# Mutations in a minibinder against a Nitrososphaerota ferredoxin subunit

The target was the ferredoxin subunit of a non-heme iron oxygenase from Nitrososphaerota, or possibly one domain of it.

Target sequence: MGKIFAGSASDFPEGSINQVTLDGRDIAIVNINGKYYAVDDTCTHAGASLAEGKIDGDNLVCGWHGAEFDCTTGKLAKFPAPIRDLTPYTIHEEDGNIYVEVL

Starting binder: SEEVERAFERLLEDLSKLSEESSPPEARAAHRRFGRVLHENLTEEQKALDNEHALDFLSFQDRFIEHALKNKEKARDVLERMRRLLIRMGVLEQ

Backbone model:
């Protein structure tokens, strides 16, 4: 249960949110100003893909109902109800490749 | 709405095709396909009701994913509870 190859850094350009599926988990990989973050891709309100949403500062904004999650911690940042936080994952960048620690 | 009614029936069909041989992403995709149609077809009043019931919908999502591959009866029960809420919201009929 170490790190898993997610793709080349060029697959995750600055300002993007991209979904990958690693070890049966849908994970959103986020690039903000050249820094990579990983959280669950599935919004905890109604199951939208967060990769289909947008970035506002450090927050992922769900495209369906506008729930905002802090991509650096996975915590719910804005929504009228206390829906569940996302699980964050550790990113490793090595030799132009992106890896995610799962567990 | 007619679109949501058909999407709910499709979700029941998708559940019937899932098995322990399926993968968790497949179950999430089935739930998401329904959620997309639902989201696209709510009136503004219904969107407000959807937000008021956000924790119920979180529970439906979590319970459906928990059971979809391993216990279709429990997964179907979860979908029926969701259906009843959608009827109370005026999204589905009867």
């Amino acid at each position: 249960m170490g790190k898993i190859f997610a793709g080349s850094a060029s697959d995750f350009p600055e300002g993007s949110i991209n979904q990958v599926t690693l070890d049966g988990r849908d994970i959103a990989i986020v690039n903000i100003n050249g820094k990579y973050y990983a959280v669950d891709d599935t919004c905890t309100h109604a199951g939208a893909s967060l990769a289909e949403g947008k970035i506002d500062g450090d927050n992922l904004v769900c495209g369906w109902h506008g729930a905002e999650f802090d991509c650096t911690t996975g915590k719910l940042a804005k929504f009228p109800a206390p829906i569940r936080d996302l699980t964050p994952y550790t990113i490793h960048e090595e030799d132009g490749n992106i890896y995610v620690e799962v567990l | 709405s007619e679109e949501v009614e058909r999407a709910f029936e499709r979700l029941l069909e998708d559940l019937s095709k899932l098995s322990e041989e399926s993968s968790p992403p497949e179950a999430r995709a089935a739930h998401r396909r329904f959620g997309r149609v639902l989201h696209e077809n709510l009136t503004e009043e219904q969107k407000a009701l959807d937000n008021e019931h956000a924790l119920d919908f979180l529970s439906f999502q979590d319970r459906f994913i928990e059971h979809a591959l391993k216990n279709k009866e429990k997964a179907r029960d979860v979908l029926e509870r969701m259906r009843r809420l959608l009827i109370r919201m005026g999204v589905l009929e009867q």

All structures and binding outcomes described here are computational predictions and were not measured.

## Variant 1: R32M and R36H

Two arginines in binder helix 2 were replaced together. Arg32 had hydrogen-bonded to the target's Thr42 and Gly47 backbone and rested against its Ser49 and Trp64. Arg36 had formed a salt bridge with target Glu52 and also leaned on Trp64.

The pair was strongly disfavored by the calculation, and the starting binder remained the template. No reliable binding mode emerged. Methionine and histidine probably could not replace the arginines' charge and far-reaching hydrogen bonds, although the cost could not be divided between the mutations.

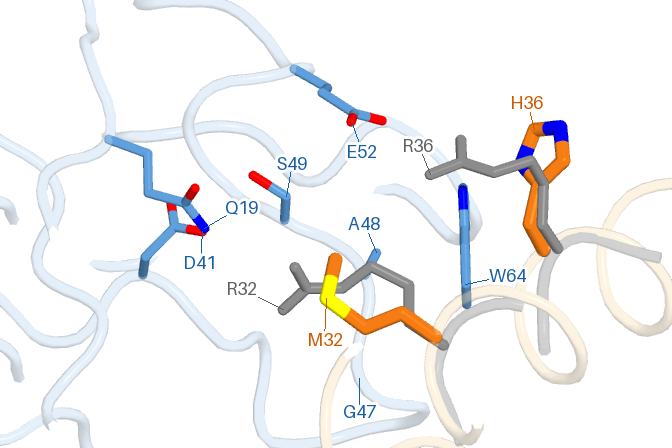
R32M and R36H overlaid on the template's pose, with old side chains in gray, new ones in orange, and target residues including Gly47, Glu52 and Trp64 in blue. Here and below, any dashes link polar atoms that lie close in one sampled model; the text follows the consensus of the predictions, so the two can differ.

## Variant 2: N51I and F57D

Both mutations lay in binder helix 3. Asn51 had only grazed the target's His45, His65 and Phe79, and Phe57 had made marginal contact with His45.

This variant ranked far lower than the template and could not be placed on the target with confidence. Such light contacts did little to explain the drop. Exchanging an aromatic ring for a charged aspartate may have disturbed the binder's own packing, but neither mutation was tested alone.

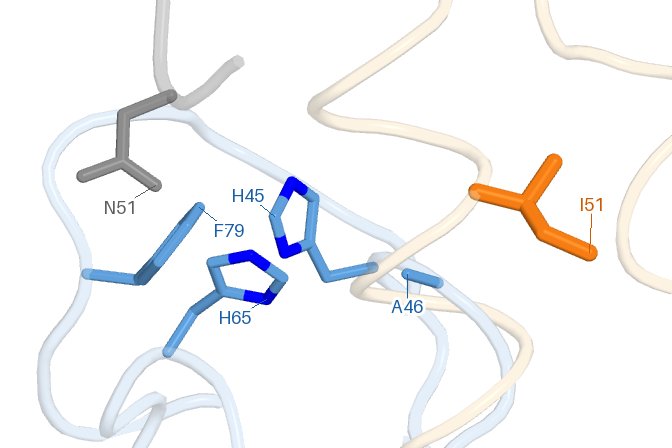
N51I overlaid on the template's pose, near target His45, Ala46, His65 and Phe79.

## Variant 3: P25Y

Pro25, in binder helix 2, had sat against the target's Thr21 and Gly24 and was changed to tyrosine.

The mutation was predicted to be deleterious and was not kept. The bound arrangement became uncertain, possibly because a large ring was hard to fit where compact proline had been.

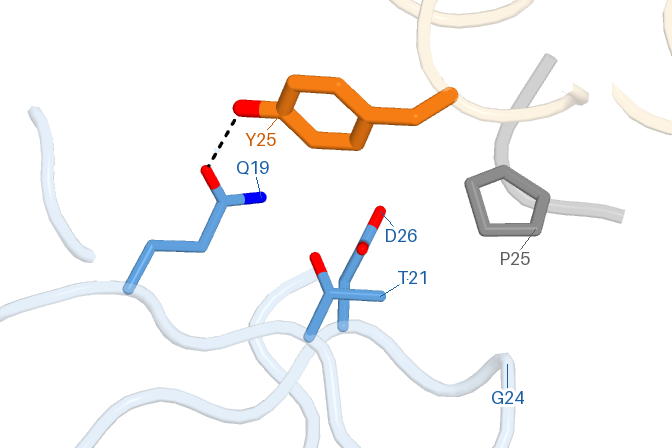
P25Y beside target Gln19, Thr21, Gly24 and Asp26.

## Variant 4: R36A

Binder Arg36, which had paired with target Glu52 and lain against Trp64, was trimmed to alanine.

The variant ranked far worse, with no dependable model of the complex, and the template stood. A methyl group offers neither a positive charge for the glutamate nor a long surface for the indole ring, which likely accounted for the loss. Removing this arginine was enough for a large penalty even with binder Arg32 intact.

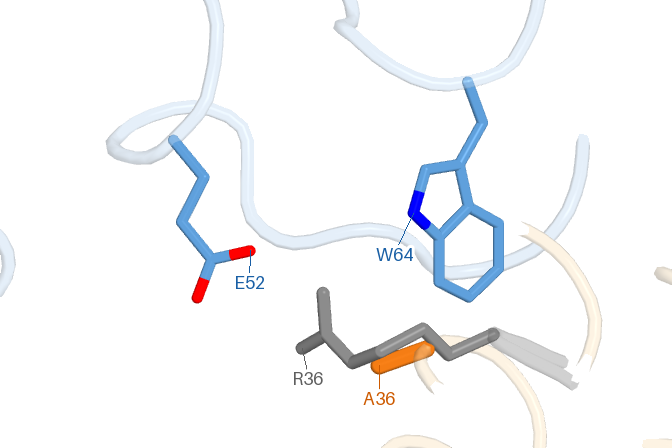
R36A with target Glu52 and Trp64.

## Variant 5: P25S

Binder Pro25, the neighbor of target Thr21 and Gly24, was this time replaced by serine.

P25S was expected to enhance affinity, and the variant became the template. Ser25 traded the proline's packing for a hydrogen bond to target Asp26. Taken with the tyrosine result, this suggested that a hydroxyl was useful here when carried on a short side chain.

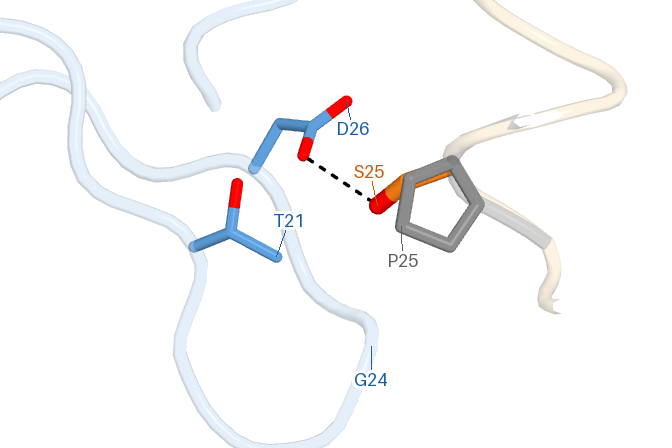
P25S with target Thr21, Gly24 and Asp26.

## Variant 6: K70R

Lys70, in a binder loop with no persistent contact to the target, was changed to arginine.

The exchange was predicted to be neutral, so the template kept lysine. Arg70 found no steady partner either, and conserving a charge away from the interface presumably changed little.

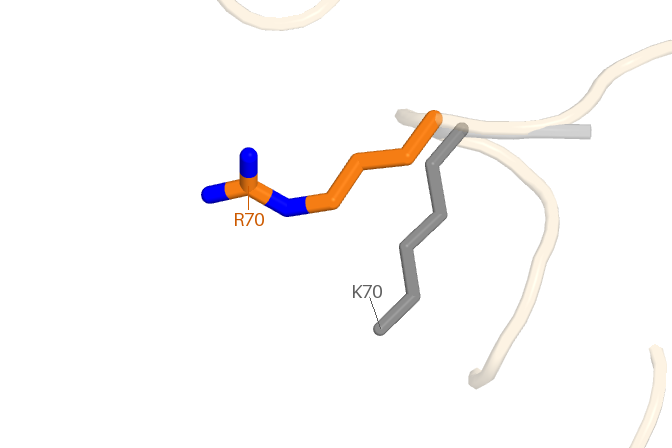
K70R, with no target residue near enough to be drawn.

## Variant 7: R28N

Arg28, in binder helix 2, had made a salt bridge with target Asp26 and a hydrogen bond to the backbone of target Gly24. Asparagine took its place.

The variant ranked lower and was set aside. Asn28 only brushed the target's Asp26 and Thr42, although binder Ser25 gained a backbone-to-backbone hydrogen bond with Gly24. That bond apparently did not make up for the arginine's lost reach and charge.

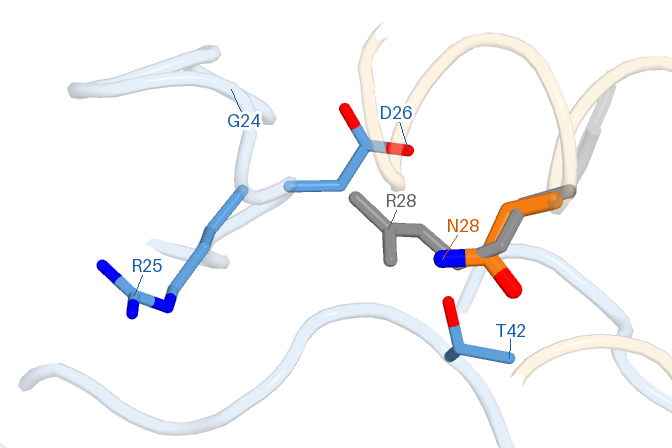
R28N among target Gly24, Arg25, Asp26 and Thr42.

## Variant 8: L55V

Leu55, in binder helix 3, had nestled against the target loop residues Pro82 and Ile83 and was shortened to valine.

L55V was expected to reduce affinity and was not carried forward. Val55 merely skimmed target His45. Elsewhere, binder Leu58 lost contact with target Ile83 and Arg84, and binder Arg28 lost its bond to Gly24. Binder Arg32 gained a salt bridge to target Asp41 and contact with Ala48, while binder His39 met target His65. Valine was probably too short for the hydrophobic patch, letting the binder settle differently.

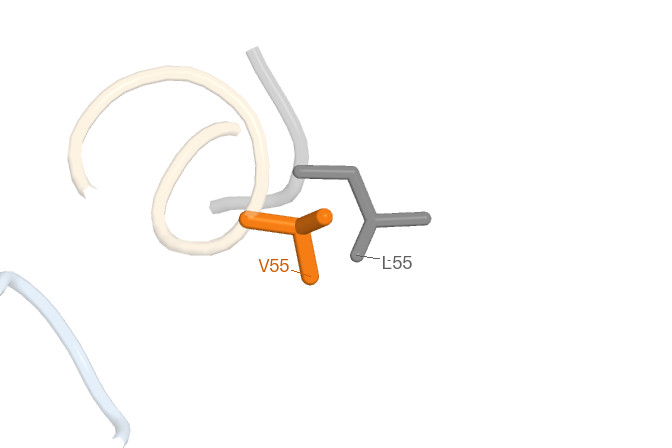
L55V with the old binder overlaid on the new pose and no target residue close enough to be drawn.

## Variant 9: L58R

Binder Leu58, also in helix 3, had packed against the target's Thr44, Ile83 and Arg84 and shared a backbone-to-backbone hydrogen bond with its His45. It was mutated to arginine.

The calculation disfavored this variant, leaving the template unchanged. Arg58 instead bonded to the target's Cys43 backbone and touched Ala46. Binder Arg32 gained contacts with target Asp41 and Ala48, as did binder Gln61 with Gly47, but the binder's Arg28, Arg36 and Leu55 lost their respective contacts with Gly24, Trp64 and Pro82. A positive charge may have been unwelcome beside target Arg84, shifting the interface.

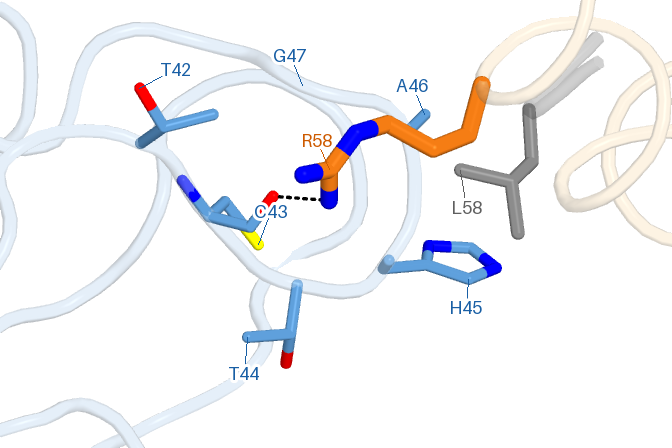
L58R with the old binder overlaid on the new pose, alongside target residues Thr42 through Gly47.

## Variant 10: R36Y and F57Y

Tyrosine replaced two binder residues: Arg36, the partner of target Glu52 and Trp64, and Phe57, which had scarcely reached target His45.

Together they were predicted to be strongly deleterious, and neither was retained. The complex could not be modelled with confidence. Given R36A, loss of the Glu52 salt bridge was a plausible cause, though a contribution from F57Y could not be excluded.

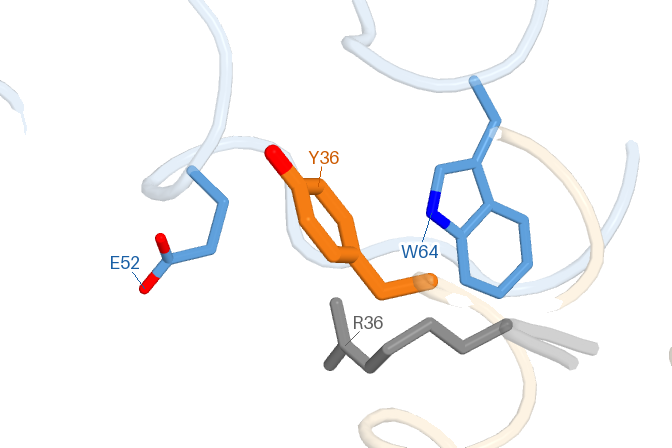
R36Y next to target Glu52 and Trp64.

## Variant 11: L58Q

Glutamine was substituted for binder Leu58, whose side chain had lain among target Thr44, Ile83 and Arg84.

This variant ranked far higher and became the template, now carrying P25S and L58Q. Gln58 preserved the packing against Thr44 and Ile83 and the backbone bond with target His45, and it added a hydrogen bond to the backbone of Arg84. Glutamine seemed to fill much the same space as leucine while its amide satisfied a polar group that a hydrocarbon could not.

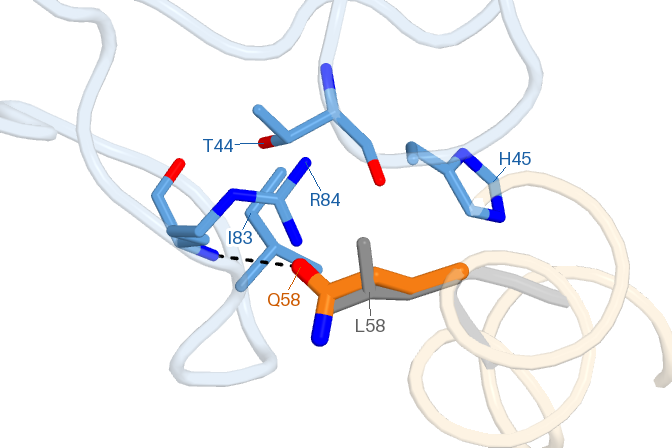
L58Q with target Thr44, His45, Ile83 and Arg84.

## Variant 12: Q58W

Binder Gln58, which had touched target Thr44 and Ile83 and bonded to the backbones of His45 and Arg84, was changed to tryptophan.

A large reduction in affinity was expected, and glutamine stayed. No trustworthy binding geometry was obtained. The rigid indole was probably too bulky for the site and unable to reproduce the amide's hydrogen bond.

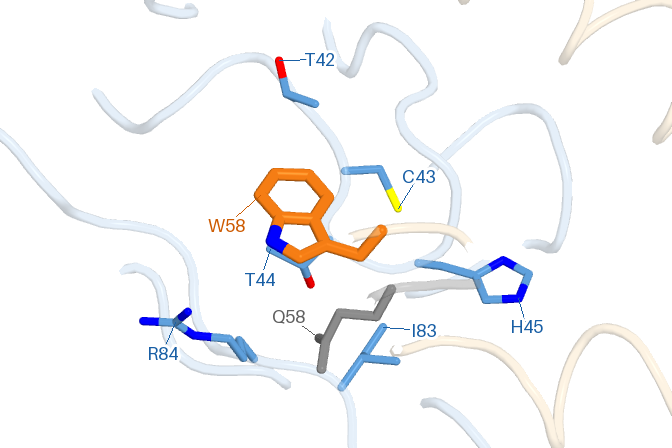
Q58W amid target residues including Thr44, His45, Ile83 and Arg84.

## Variant 13: Q58V

Valine was next placed at binder position 58, where glutamine had extended to target Ile83 and the Arg84 backbone.

Q58V ranked far worse than the template. Val58 contacted the target's Thr44, His45 and Ala46 but fell short of Ile83 and Arg84. The binder's Arg28, Ala54 and Leu55 lost their respective contacts with target Gly24, Phe79 and Pro82, while its Arg32 and Gln61 picked up Ala48 and Gly47. The short, nonpolar side chain apparently left helix 3 less well anchored.

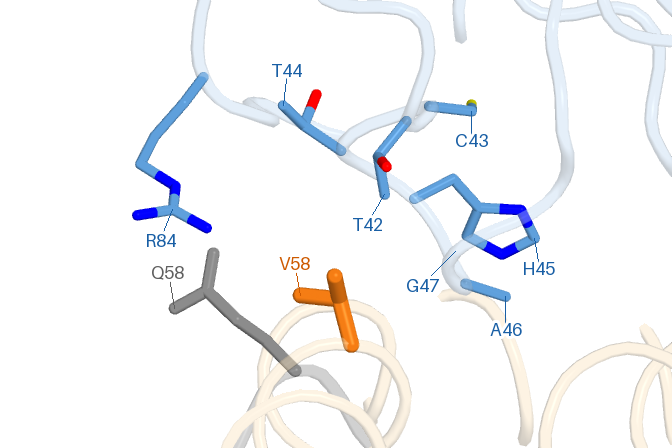
Q58V with the old binder overlaid on the new pose, near target Thr44, His45, Ala46 and Arg84.

## Variant 14: Q58F

Phenylalanine replaced binder Gln58, putting an aromatic ring where the amide had bonded to the target's Arg84 backbone.

The mutation was heavily disfavored by the calculation and was dropped. Phe58 lay against target Thr44 and Arg84 and kept the backbone bond with His45, but it lacked the Ile83 contact and the hydrogen bond to Arg84. Binder Gln61 also lost its bond to the target's Cys43 backbone. Hydrophobic bulk thus appeared to be a poor substitute for a well-placed amide.

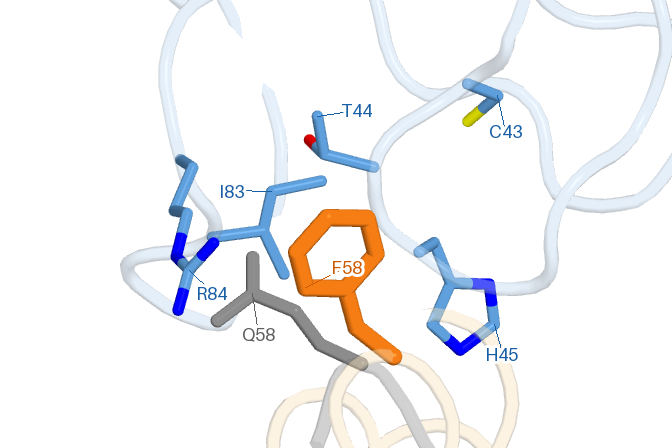
Q58F with target Cys43, Thr44, His45, Ile83 and Arg84.

## Variant 15: D50N and N51R

Two adjacent residues in binder helix 3 were changed. Asp50 had hydrogen-bonded to and packed against target His65, while Asn51 had lightly touched the target's His45, His65 and Phe79.

The pair was predicted to be beneficial, and both mutations joined the template. Asn50 stayed against His65 but now hydrogen-bonded to His45, and Arg51 rested on Phe79. The gain may have come from the redirected bond, from arginine covering the aromatic ring, or from a more positive charge facing an acidic target. No variant separated the two mutations.

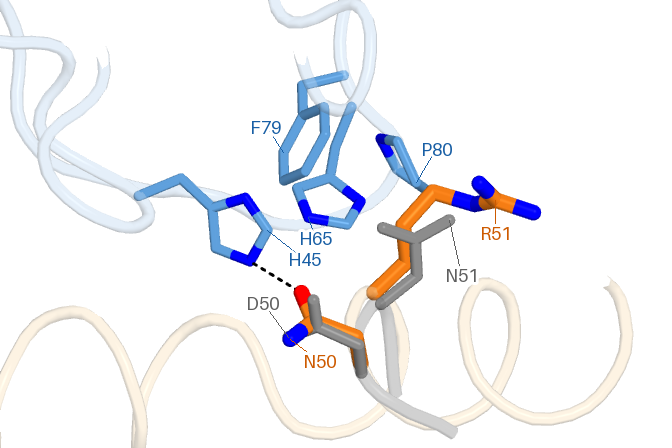
D50N and N51R with target His45, His65, Phe79 and Pro80.

## Variant 16: K47R

Lys47, in binder helix 3, had leaned on target His65 and was exchanged for arginine.

The variant ranked about level with the template, and lysine was retained. Arg47 made only glancing contact with His65, suggesting that this packing contributed little, at least while the charge was conserved.

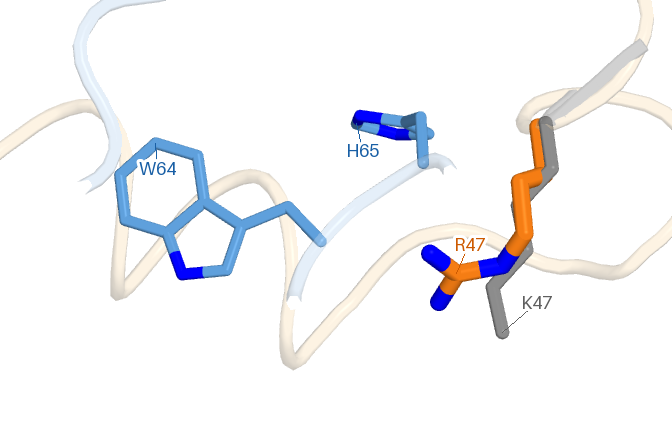
K47R near target Trp64 and His65.

## The highest-ranked design and what the predictions favored

Variant 15, carrying P25S, D50N, N51R and L58Q, was the best overall. It ranked far better than the starting binder, and its interface was predicted with confidence.

Final binder: SEEVERAFERLLEDLSKLSEESSPSEARAAHRRFGRVLHENLTEEQKALNREHALDFQSFQDRFIEHALKNKEKARDVLERMRRLLIRMGVLEQ

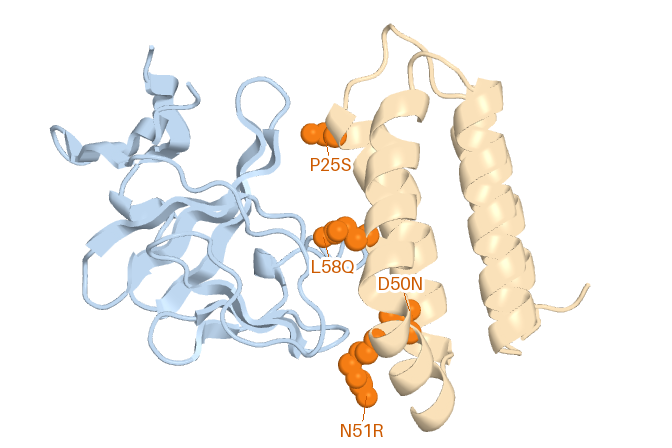
The final complex, with the target in pale blue, the binder in pale orange and side chains that differ from the start as orange spheres.

On binder helix 2, the predictions favored a small hydrogen-bonding residue at position 25 and long, positive side chains facing the target's carboxylates. In the final model, binder Arg28, Arg32 and Arg36 paired with target Asp26, Asp41 and Glu52, respectively, and the latter two arginines joined binder His39 around target Trp64.

On helix 3, they favored leucine at 55 to reach target Pro82 and Ile83, and especially glutamine at 58 to combine packing with a bond to the Arg84 backbone. Binder Asn50 and Arg51 were favored as a pair beside the target's His45, His65 and Phe79. Binder Gln61 bonded to the target's Cys43 and Gly47 backbones and binder Asp62 paired with Arg84, though neither position was varied.

The calculations argued against a bulky ring at binder position 25, giving up the arginines at 28 or 36, shortening Leu55, and placing a positive, aromatic or short branched side chain at 58.